Designing a nanobody against an Entotheonella acetyltransferase

The target is an acetyltransferase from Entotheonella, or possibly one domain of it. The site is a surface of loops, with arginines and lysines alongside tyrosines, valines and prolines.

Target sequence: MGEGVWIRKHAIIGTNVAIGHYTHIGKKAEIGDTVADLYGVSIGDWSSIGKHTTIGFNVLVGHYTTVRKKVRIGNLVTIGDYVYIGKKAEICDGTVIPDYSVIPPNTKVGCP

The binder is a 119-residue nanobody, which starts as: QVKLQESGGGLVQPGGSLRLSCASSVPISRFEEMGWYRQAPGKQRELVAGIVIYGRTFYADSVKGRFTISRDDAKNTVFLQMNSLTTEDTAVYYCNAEGPPYRDDPDYWGQGTQVTVSS

Structure prediction before any mutation:
């Protein structure tokens, strides 16, 4: 856990999750897998994960990146720096979101 | 207490233009995102356009190239310029604002302004 990390009430953080400096985790967010697994989640500095957002395993989230509320992020996802992901978006397994991307609310990316 | 007030709706002929305004009772720099949604009779409310802090914008496919969202922080106001209007744009237009994740703000909505596109 980095300096100045703020994890809100009822968030569930898995066993192999790294969270960067000054990053905020919203209420009831669910990040990573609580079952033992070597593949984890890395979230950069100055980033935010909105309330009720879920993130699977083997996920990278960059620096200065905002994930709004109720977003679903699957497994094997890479999200770059300075990305904005709108509420209720879905980022499906194996998706790569480049730096500076803006994903509108309710948008599905990389989904079958 | 946050209050959003829309204005600029009305009746316009197809091909015409309207400019909607959404005035905020608080500085709009407080919000992570502001935007416009619309709801036609019998339909669910749908995204029209949004503007993120630092000025990045996004649009529904149905309005790209015709609508432009902008913000004026000095006036605490977000605008929607609507050009080349069609009857499919007839709806109540709602202003929306969302605070940053580290604040426990609810979603803020205006009361809506009617836009009617009709011959």
């Amino acid at each position: 856990m980095g300096e100045g990390v703020w994890i809100r009430k009822h968030a569930i953080i898995g066993t192999n999750v790294a969270i960067g400096h000054y990053t905020h985790i919203g209420k009831k967010a669910e990040i990573g897998d609580t079952v033992a697994d070597l593949y984890g989640v890395s979230i950069g500095d100055w980033s935010s994960i909105g309330k009720h957002t879920t993130i699977g395993f083997n996920v990278l989230v960059g620096h200065y990146t905002t994930v709004r509320k109720k977003v679903r992020i699957g497994n094997l996802v890479t999200i770059g720096d300075y990305v904005y992901i709108g509420k209720k978006a879905e980022i499906c397994d194996g998706t790569v979101i480049p730096d500076y991307s803006v994903i509108p609310p309710n948008t599905k990316v990389g989904c079958p | 207490q946050v209050k959003l007030q829309e204005s600029g709706g009305g009746l316009v002929q197809p091909g015409g233009s309207l400019r909607l305004s959404c005035a905020s009772s608080v500085p709009i720099s407080r919000f992570e995102e502001m935007g416009w949604y619309r709801q036609a009779p019998g339909k669910q409310r749908e995204l029209v356009a949004g503007i993120v802090i630092y000025g990045r914008t996004f649009y529904a496919d149905s309005v790209k190239g015709r609508f432009t969202i902008s913000r004026d922080d000095a006036k605490n106001t977000v605008f929607l310029q609507m050009n080349s209007l069609t009857t499919e744009d007839t709806a109540v237009y709602y202003c929306n604002a969302e605070g940053p994740p580290y604040r426990d703000d609810p979603d803020y909505w205006g009361q809506g302004t009617q836009v009617t596109v009709s011959s």

Every structure and binding effect described here is a computational prediction, not a measurement. Residues are numbered sequentially along each chain, without an antibody numbering scheme.

At the start, all three binding loops of the nanobody reach the target. In CDR1, E32 and E33 meet target R68 and Y84, respectively. In CDR2, V52, R56 and F58 lie along the tyrosine and proline patch. CDR3 sets Y102 against target W6 and H24, and forms salt bridges through E98, D104 and D107. Each trial makes one substitution in the working design, meaning the best binder so far.

Trial 1 makes R56→L in CDR2 and gives a poorer predicted binder. The arginine hydrogen-bonds to the backbone of target Y82 and Y100 while resting against V102. Leucine keeps the V102 contact, but its side chain cannot donate hydrogen bonds, which probably explains the loss.

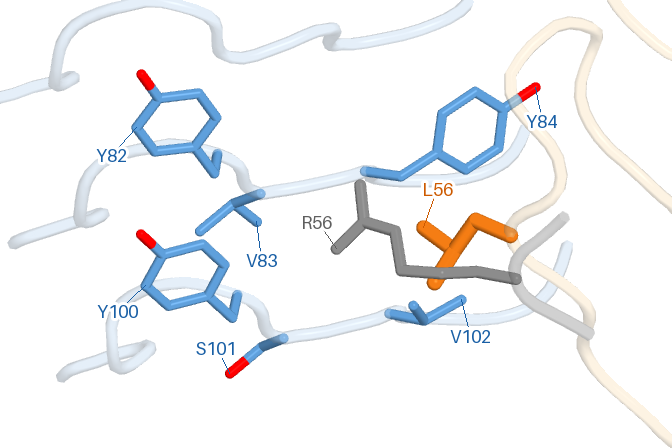
R56→L near target Y82, Y100 and V102, with the old side chain in gray, the new one in orange and target residues in blue. Here and below, any dashes link polar atoms that lie close in one sampled model; the text follows the consensus of the predictions, so the two can differ.

Trial 2, Y102→R in CDR3, is expected to enhance affinity. Arginine lies against target W6 and H24 as tyrosine did, and its backbone adds a hydrogen bond to target R8. Nearby, binder D104 gains a backbone hydrogen bond to target K51 and binder D105 pairs with target R68, while binder G99 and P101 lose contacts. The benefit may come from this resettling of the loop. R102 joins the working design.

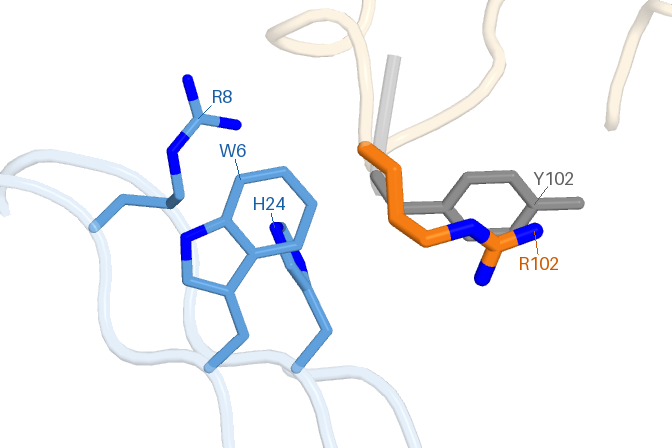
Y102→R beside target W6, R8 and H24.

In trial 3, the CDR3 substitution D104→G is disfavored by the calculation. Aspartate forms salt bridges with target R8 and K27, whereas glycine retains only the backbone hydrogen bond to target K51. Removing a negative charge from these basic surroundings is the likely cost, and glycine may also loosen the loop.

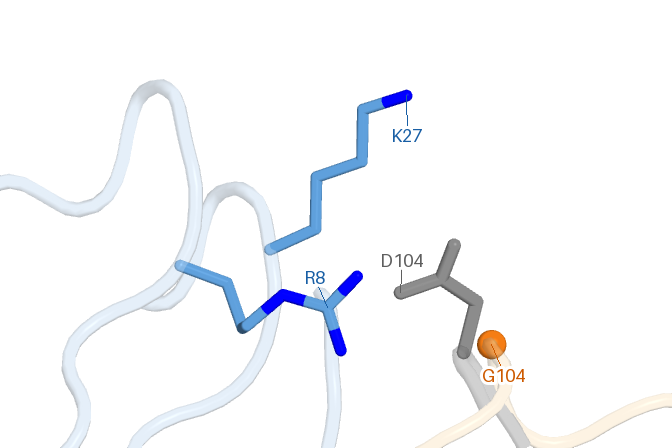
D104→G with target R8 and K27.

Trial 4 tests P101→T in CDR3, which is expected to reduce affinity. Proline only grazes the target, while threonine sits against target S48 and hydrogen-bonds to R68. That looks like a local gain, but binder D104 loses its salt bridge to target R8, which may outweigh it.

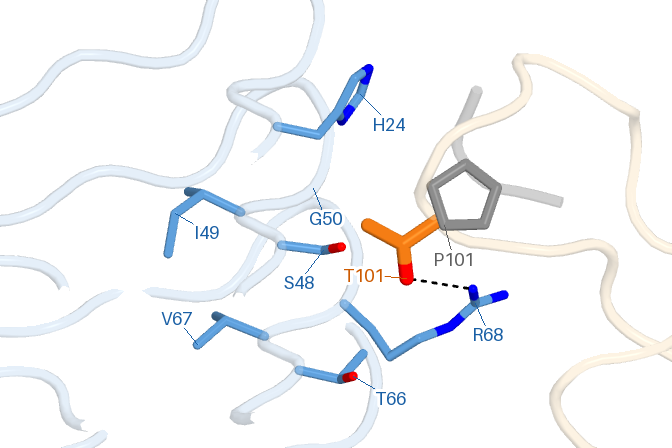
P101→T among target H24, S48, T66 and R68.

Trial 5 returns to CDR2 with R56→N, and the result is a poorer predicted binder. Like leucine, asparagine touches target V102 but misses the backbone of Y82 and Y100. Asparagine can donate hydrogen bonds, so polarity alone seems insufficient. The position probably needs length, positive charge or both.

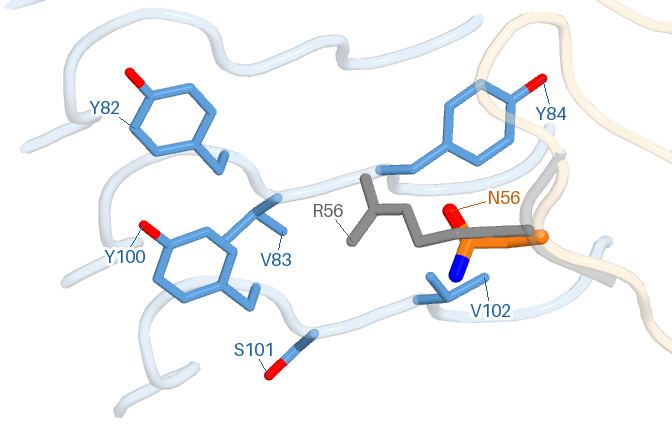
R56→N near target Y82, Y100 and V102.

Trial 6, N96→R at the base of CDR3, is strongly disfavored by the calculation. The small, neutral asparagine hardly reaches target K87, but arginine brings a positive charge close to that lysine. Binder E98 also loses its salt bridge and packing with K87. Repulsion between like charges is a plausible cause, showing how a residue with little contact of its own can still disturb its neighbors.

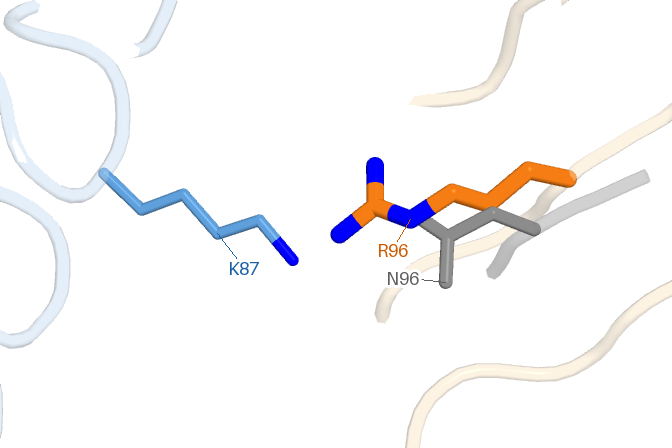
N96→R next to target K87.

In trial 7, E98→W in CDR3 yields a much poorer predicted binder. Glutamate bridges target R68 and K87, whereas tryptophan leans on T66 and R68. Other binder acids form new salt bridges to R68, but binder D104 loses its packing on target K27 and its backbone bond to K51. Both the missing charge and the bulky ring could contribute, and this trial cannot separate them.

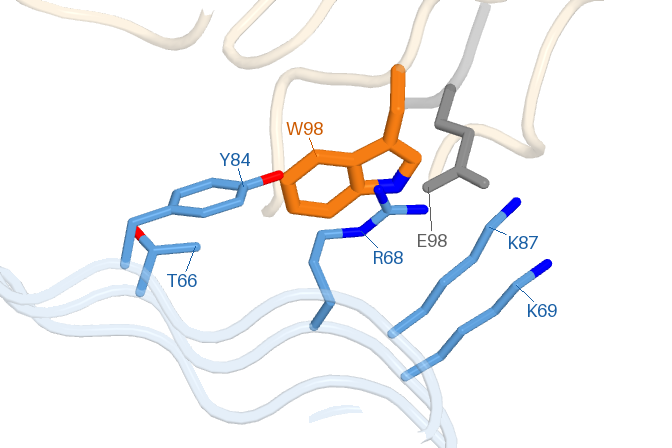
E98→W among target T66, R68, Y84 and K87.

Trial 8 makes D105→E in CDR3 and is expected to reduce affinity. Aspartate pairs with target R68 and lies against K69, to which its backbone also hydrogen-bonds. Glutamate has the same charge but holds no lasting contact with the target. Its extra methylene group apparently fits this part of the loop less well.

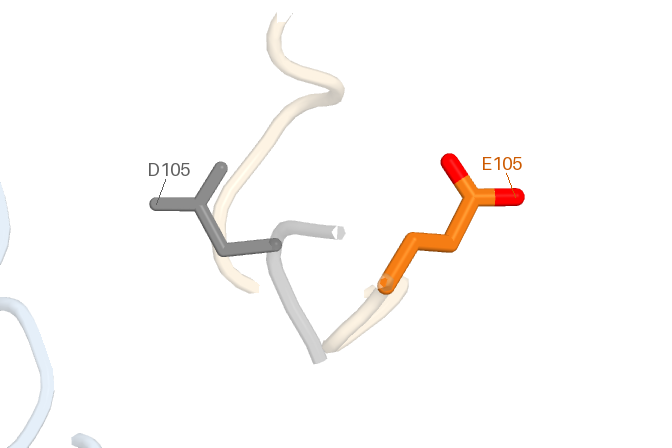
D105→E with the old binder laid onto the new pose, and no target residue close enough to be drawn.

With E98→Y in trial 9, predicted affinity falls sharply. Tyrosine cannot replace the glutamate's salt bridges to target R68 and K87. The calculation finds no reliable placement for this variant, so its contacts are unknown. Together with tryptophan, it suggests that large aromatic rings are ill suited to this CDR3 position.

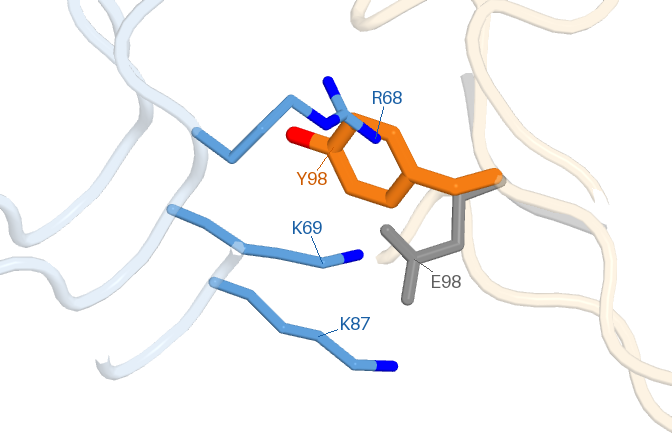
E98→Y laid onto the earlier design's pose, with target R68, K69 and K87.

Trial 10, D107→Y near the end of CDR3, is disfavored by the calculation. Aspartate makes a salt bridge with target K69, which tyrosine merely brushes. The substitution seems to give up a charge pair without gaining useful packing in return.

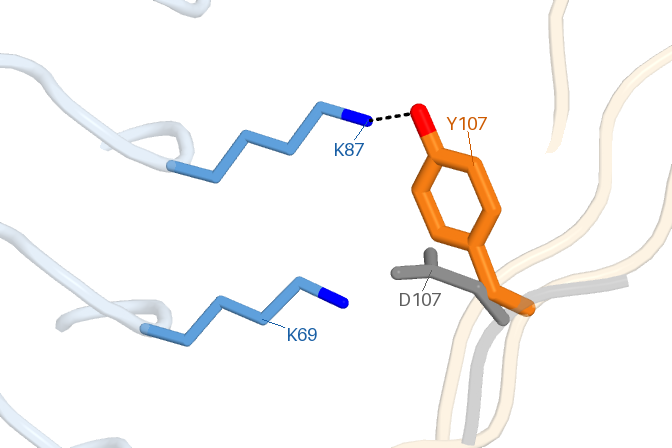
D107→Y beside target K69 and K87.

Trial 11 tests P101→V in CDR3 and gives a better predicted binder. Where proline made only glancing contact, valine settles against target S48 and R68. Binder E32 now forms a salt bridge with R68, and binder V52 and I53 gain contacts with target V102 and Y84, although some CDR3 packing on target W6 and K27 is lost. Valine and threonine have similar shapes, so their opposite outcomes suggest a preference for a nonpolar branch. V101 joins R102 in the working design.

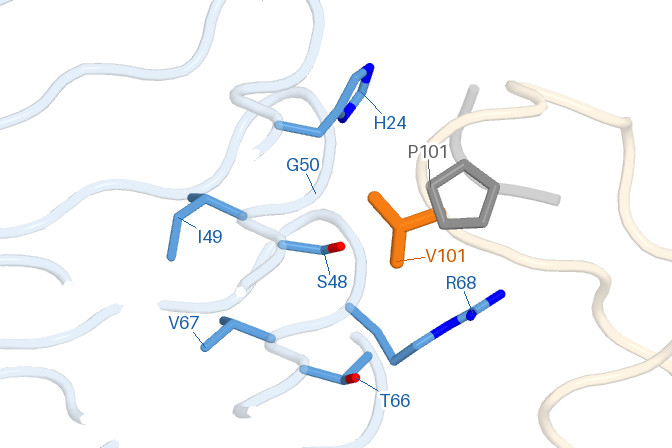
P101→V among target H24, S48, T66 and R68.

In trial 12, E98→L is expected to enhance affinity. Leucine gives up the salt bridges to target R68 and K87 but stays packed against R68, and binder framework residue L47 gains a contact with target P105. A negative charge at 98 is therefore dispensable, at least with V101 present. Leucine may suit the hydrocarbon stem of R68, and the aromatic residues may have suffered more from their size or shape than from being uncharged. L98 is carried forward.

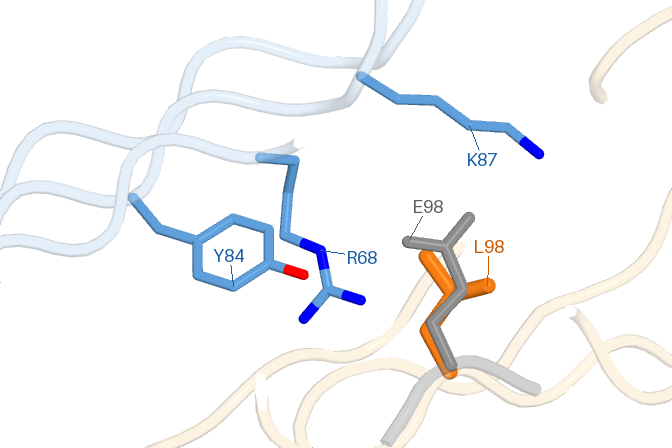
E98→L with target R68, Y84 and K87.

Trial 13, R102→I in CDR3, leaves predicted affinity about the same. Isoleucine keeps the backbone hydrogen bond to target R8 and the contact with H24, and it also reaches W6. This suggests that arginine's charge is not essential here. The working design retains R102.

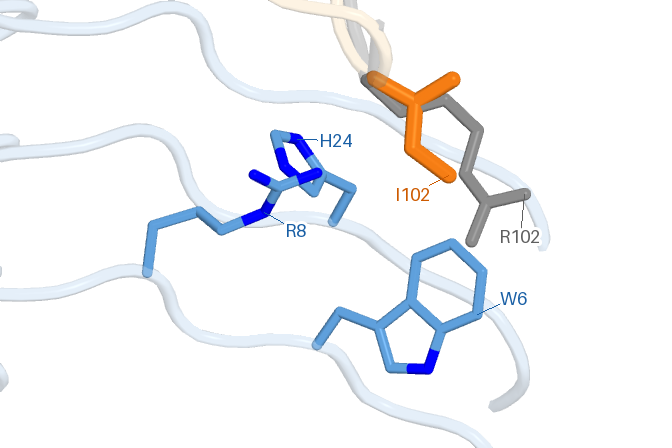
R102→I beside target W6, R8 and H24.

Trial 14 makes Y54→H in CDR2, and the calculation is essentially indifferent. Tyrosine rests on target Y82, while histidine finds no stable partner, and binder I53 slips off target Y84. These contacts appear to contribute little. With no gain from the change, Y54 stays.

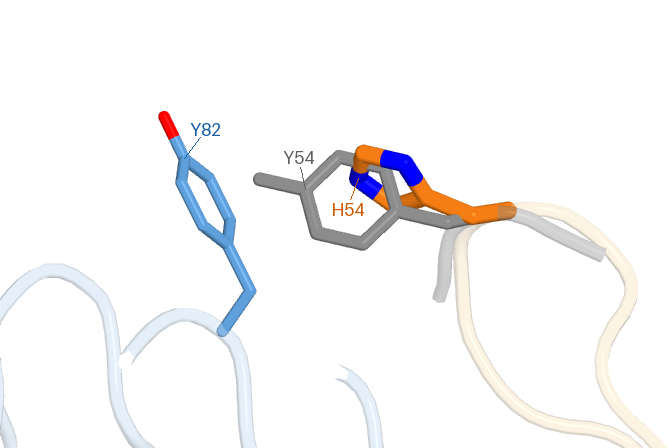
Y54→H next to target Y82.

In trial 15, the CDR1 substitution E32→T is expected to reduce affinity greatly. Glutamate's salt bridge to target R68 becomes a hydrogen bond from the shorter, neutral threonine. CDR2 also loses packing on target Y82, Y84 and V102, and new CDR3 contacts do not compensate. With leucine at 98, E32 is the remaining charged partner of R68, which may be why it matters so much.

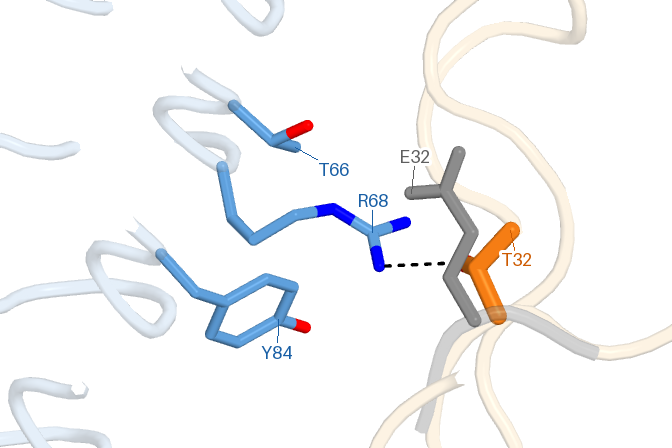
E32→T near target T66, R68 and Y84.

Trial 16, R56→K in CDR2, gives a comparable predicted binder. Lysine still touches target V102 and hydrogen-bonds to the backbone of Y100, though no longer to that of Y82. Set beside leucine and asparagine, it supports the idea that this position needs a long, positively charged hydrogen-bond donor. The working design keeps arginine.

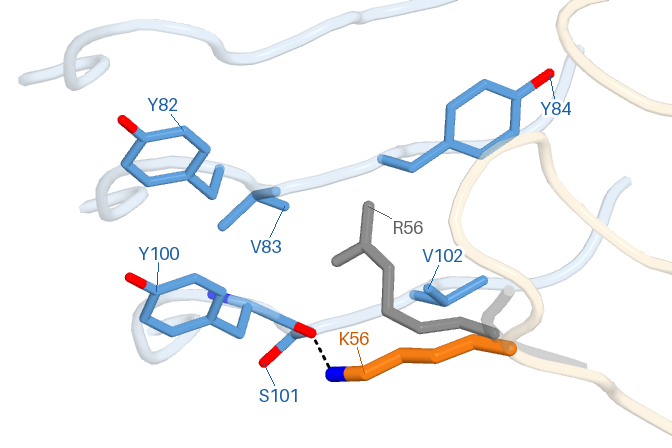
R56→K near target Y82, Y100 and V102.

Trial 17 restores the original CDR3 residue with V101→P and is strongly disfavored by the calculation. Proline now lies against target S48 and R68 just as valine does, so the local contacts do not explain the result. Binder V52, I53 and Y54 lose packing on target V102, Y84 and Y82, hinting that the rigid proline alters how the whole nanobody sits.

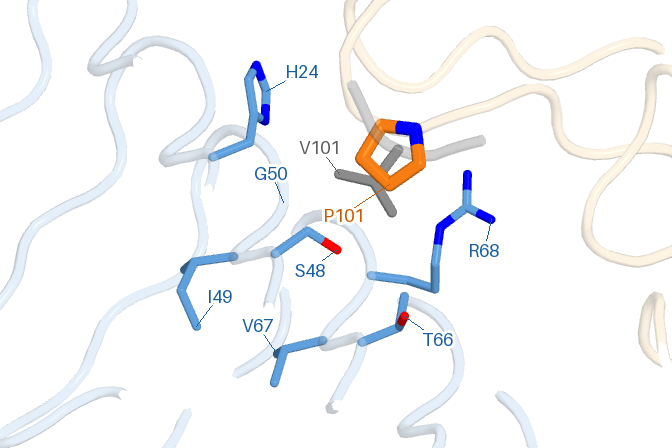
V101→P among target H24, S48, T66 and R68.

The best design overall is the one from trial 12, which carries E98→L + P101→V + Y102→R, all in CDR3. It is a much better predicted binder than the starting nanobody, and its interface is modelled with confidence.

Final sequence: QVKLQESGGGLVQPGGSLRLSCASSVPISRFEEMGWYRQAPGKQRELVAGIVIYGRTFYADSVKGRFTISRDDAKNTVFLQMNSLTTEDTAVYYCNALGPVRRDDPDYWGQGTQVTVSS

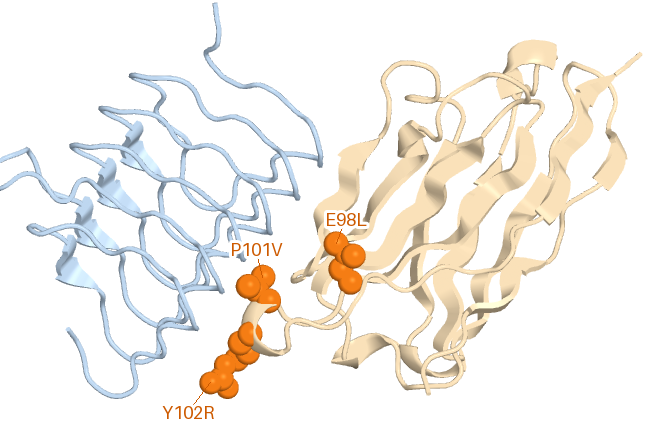
The whole final complex, with the target in pale blue, the binder in pale orange and the side chains that differ from the start as orange spheres.

Against this target, the predictions favor a binder that surrounds target R68 with both charge and packing. That means a glutamate at binder position 32, with moderately sized aliphatic side chains nearby: leucine at 98 and valine at 101. They also favor aspartates at 104 and 107, which in the final design pair with target K51 and with K69 and K87, respectively. Position 102 accepts arginine or isoleucine, either of which lets the backbone bond to target R8.

On the tyrosine and proline patch, the predictions favor arginine or lysine at binder position 56 to reach the target backbone. Binder E33 and V52 cover target Y84, and binder F58 covers target V102, P104 and P105, although no trial tests these positions. The calculation argues against large aromatics at 98, arginine at 96 beside target K87, proline or threonine at 101, and shorter neutral residues at 32 or 56. It also disfavors removing the acids at 104 and 107 or lengthening the one at 105.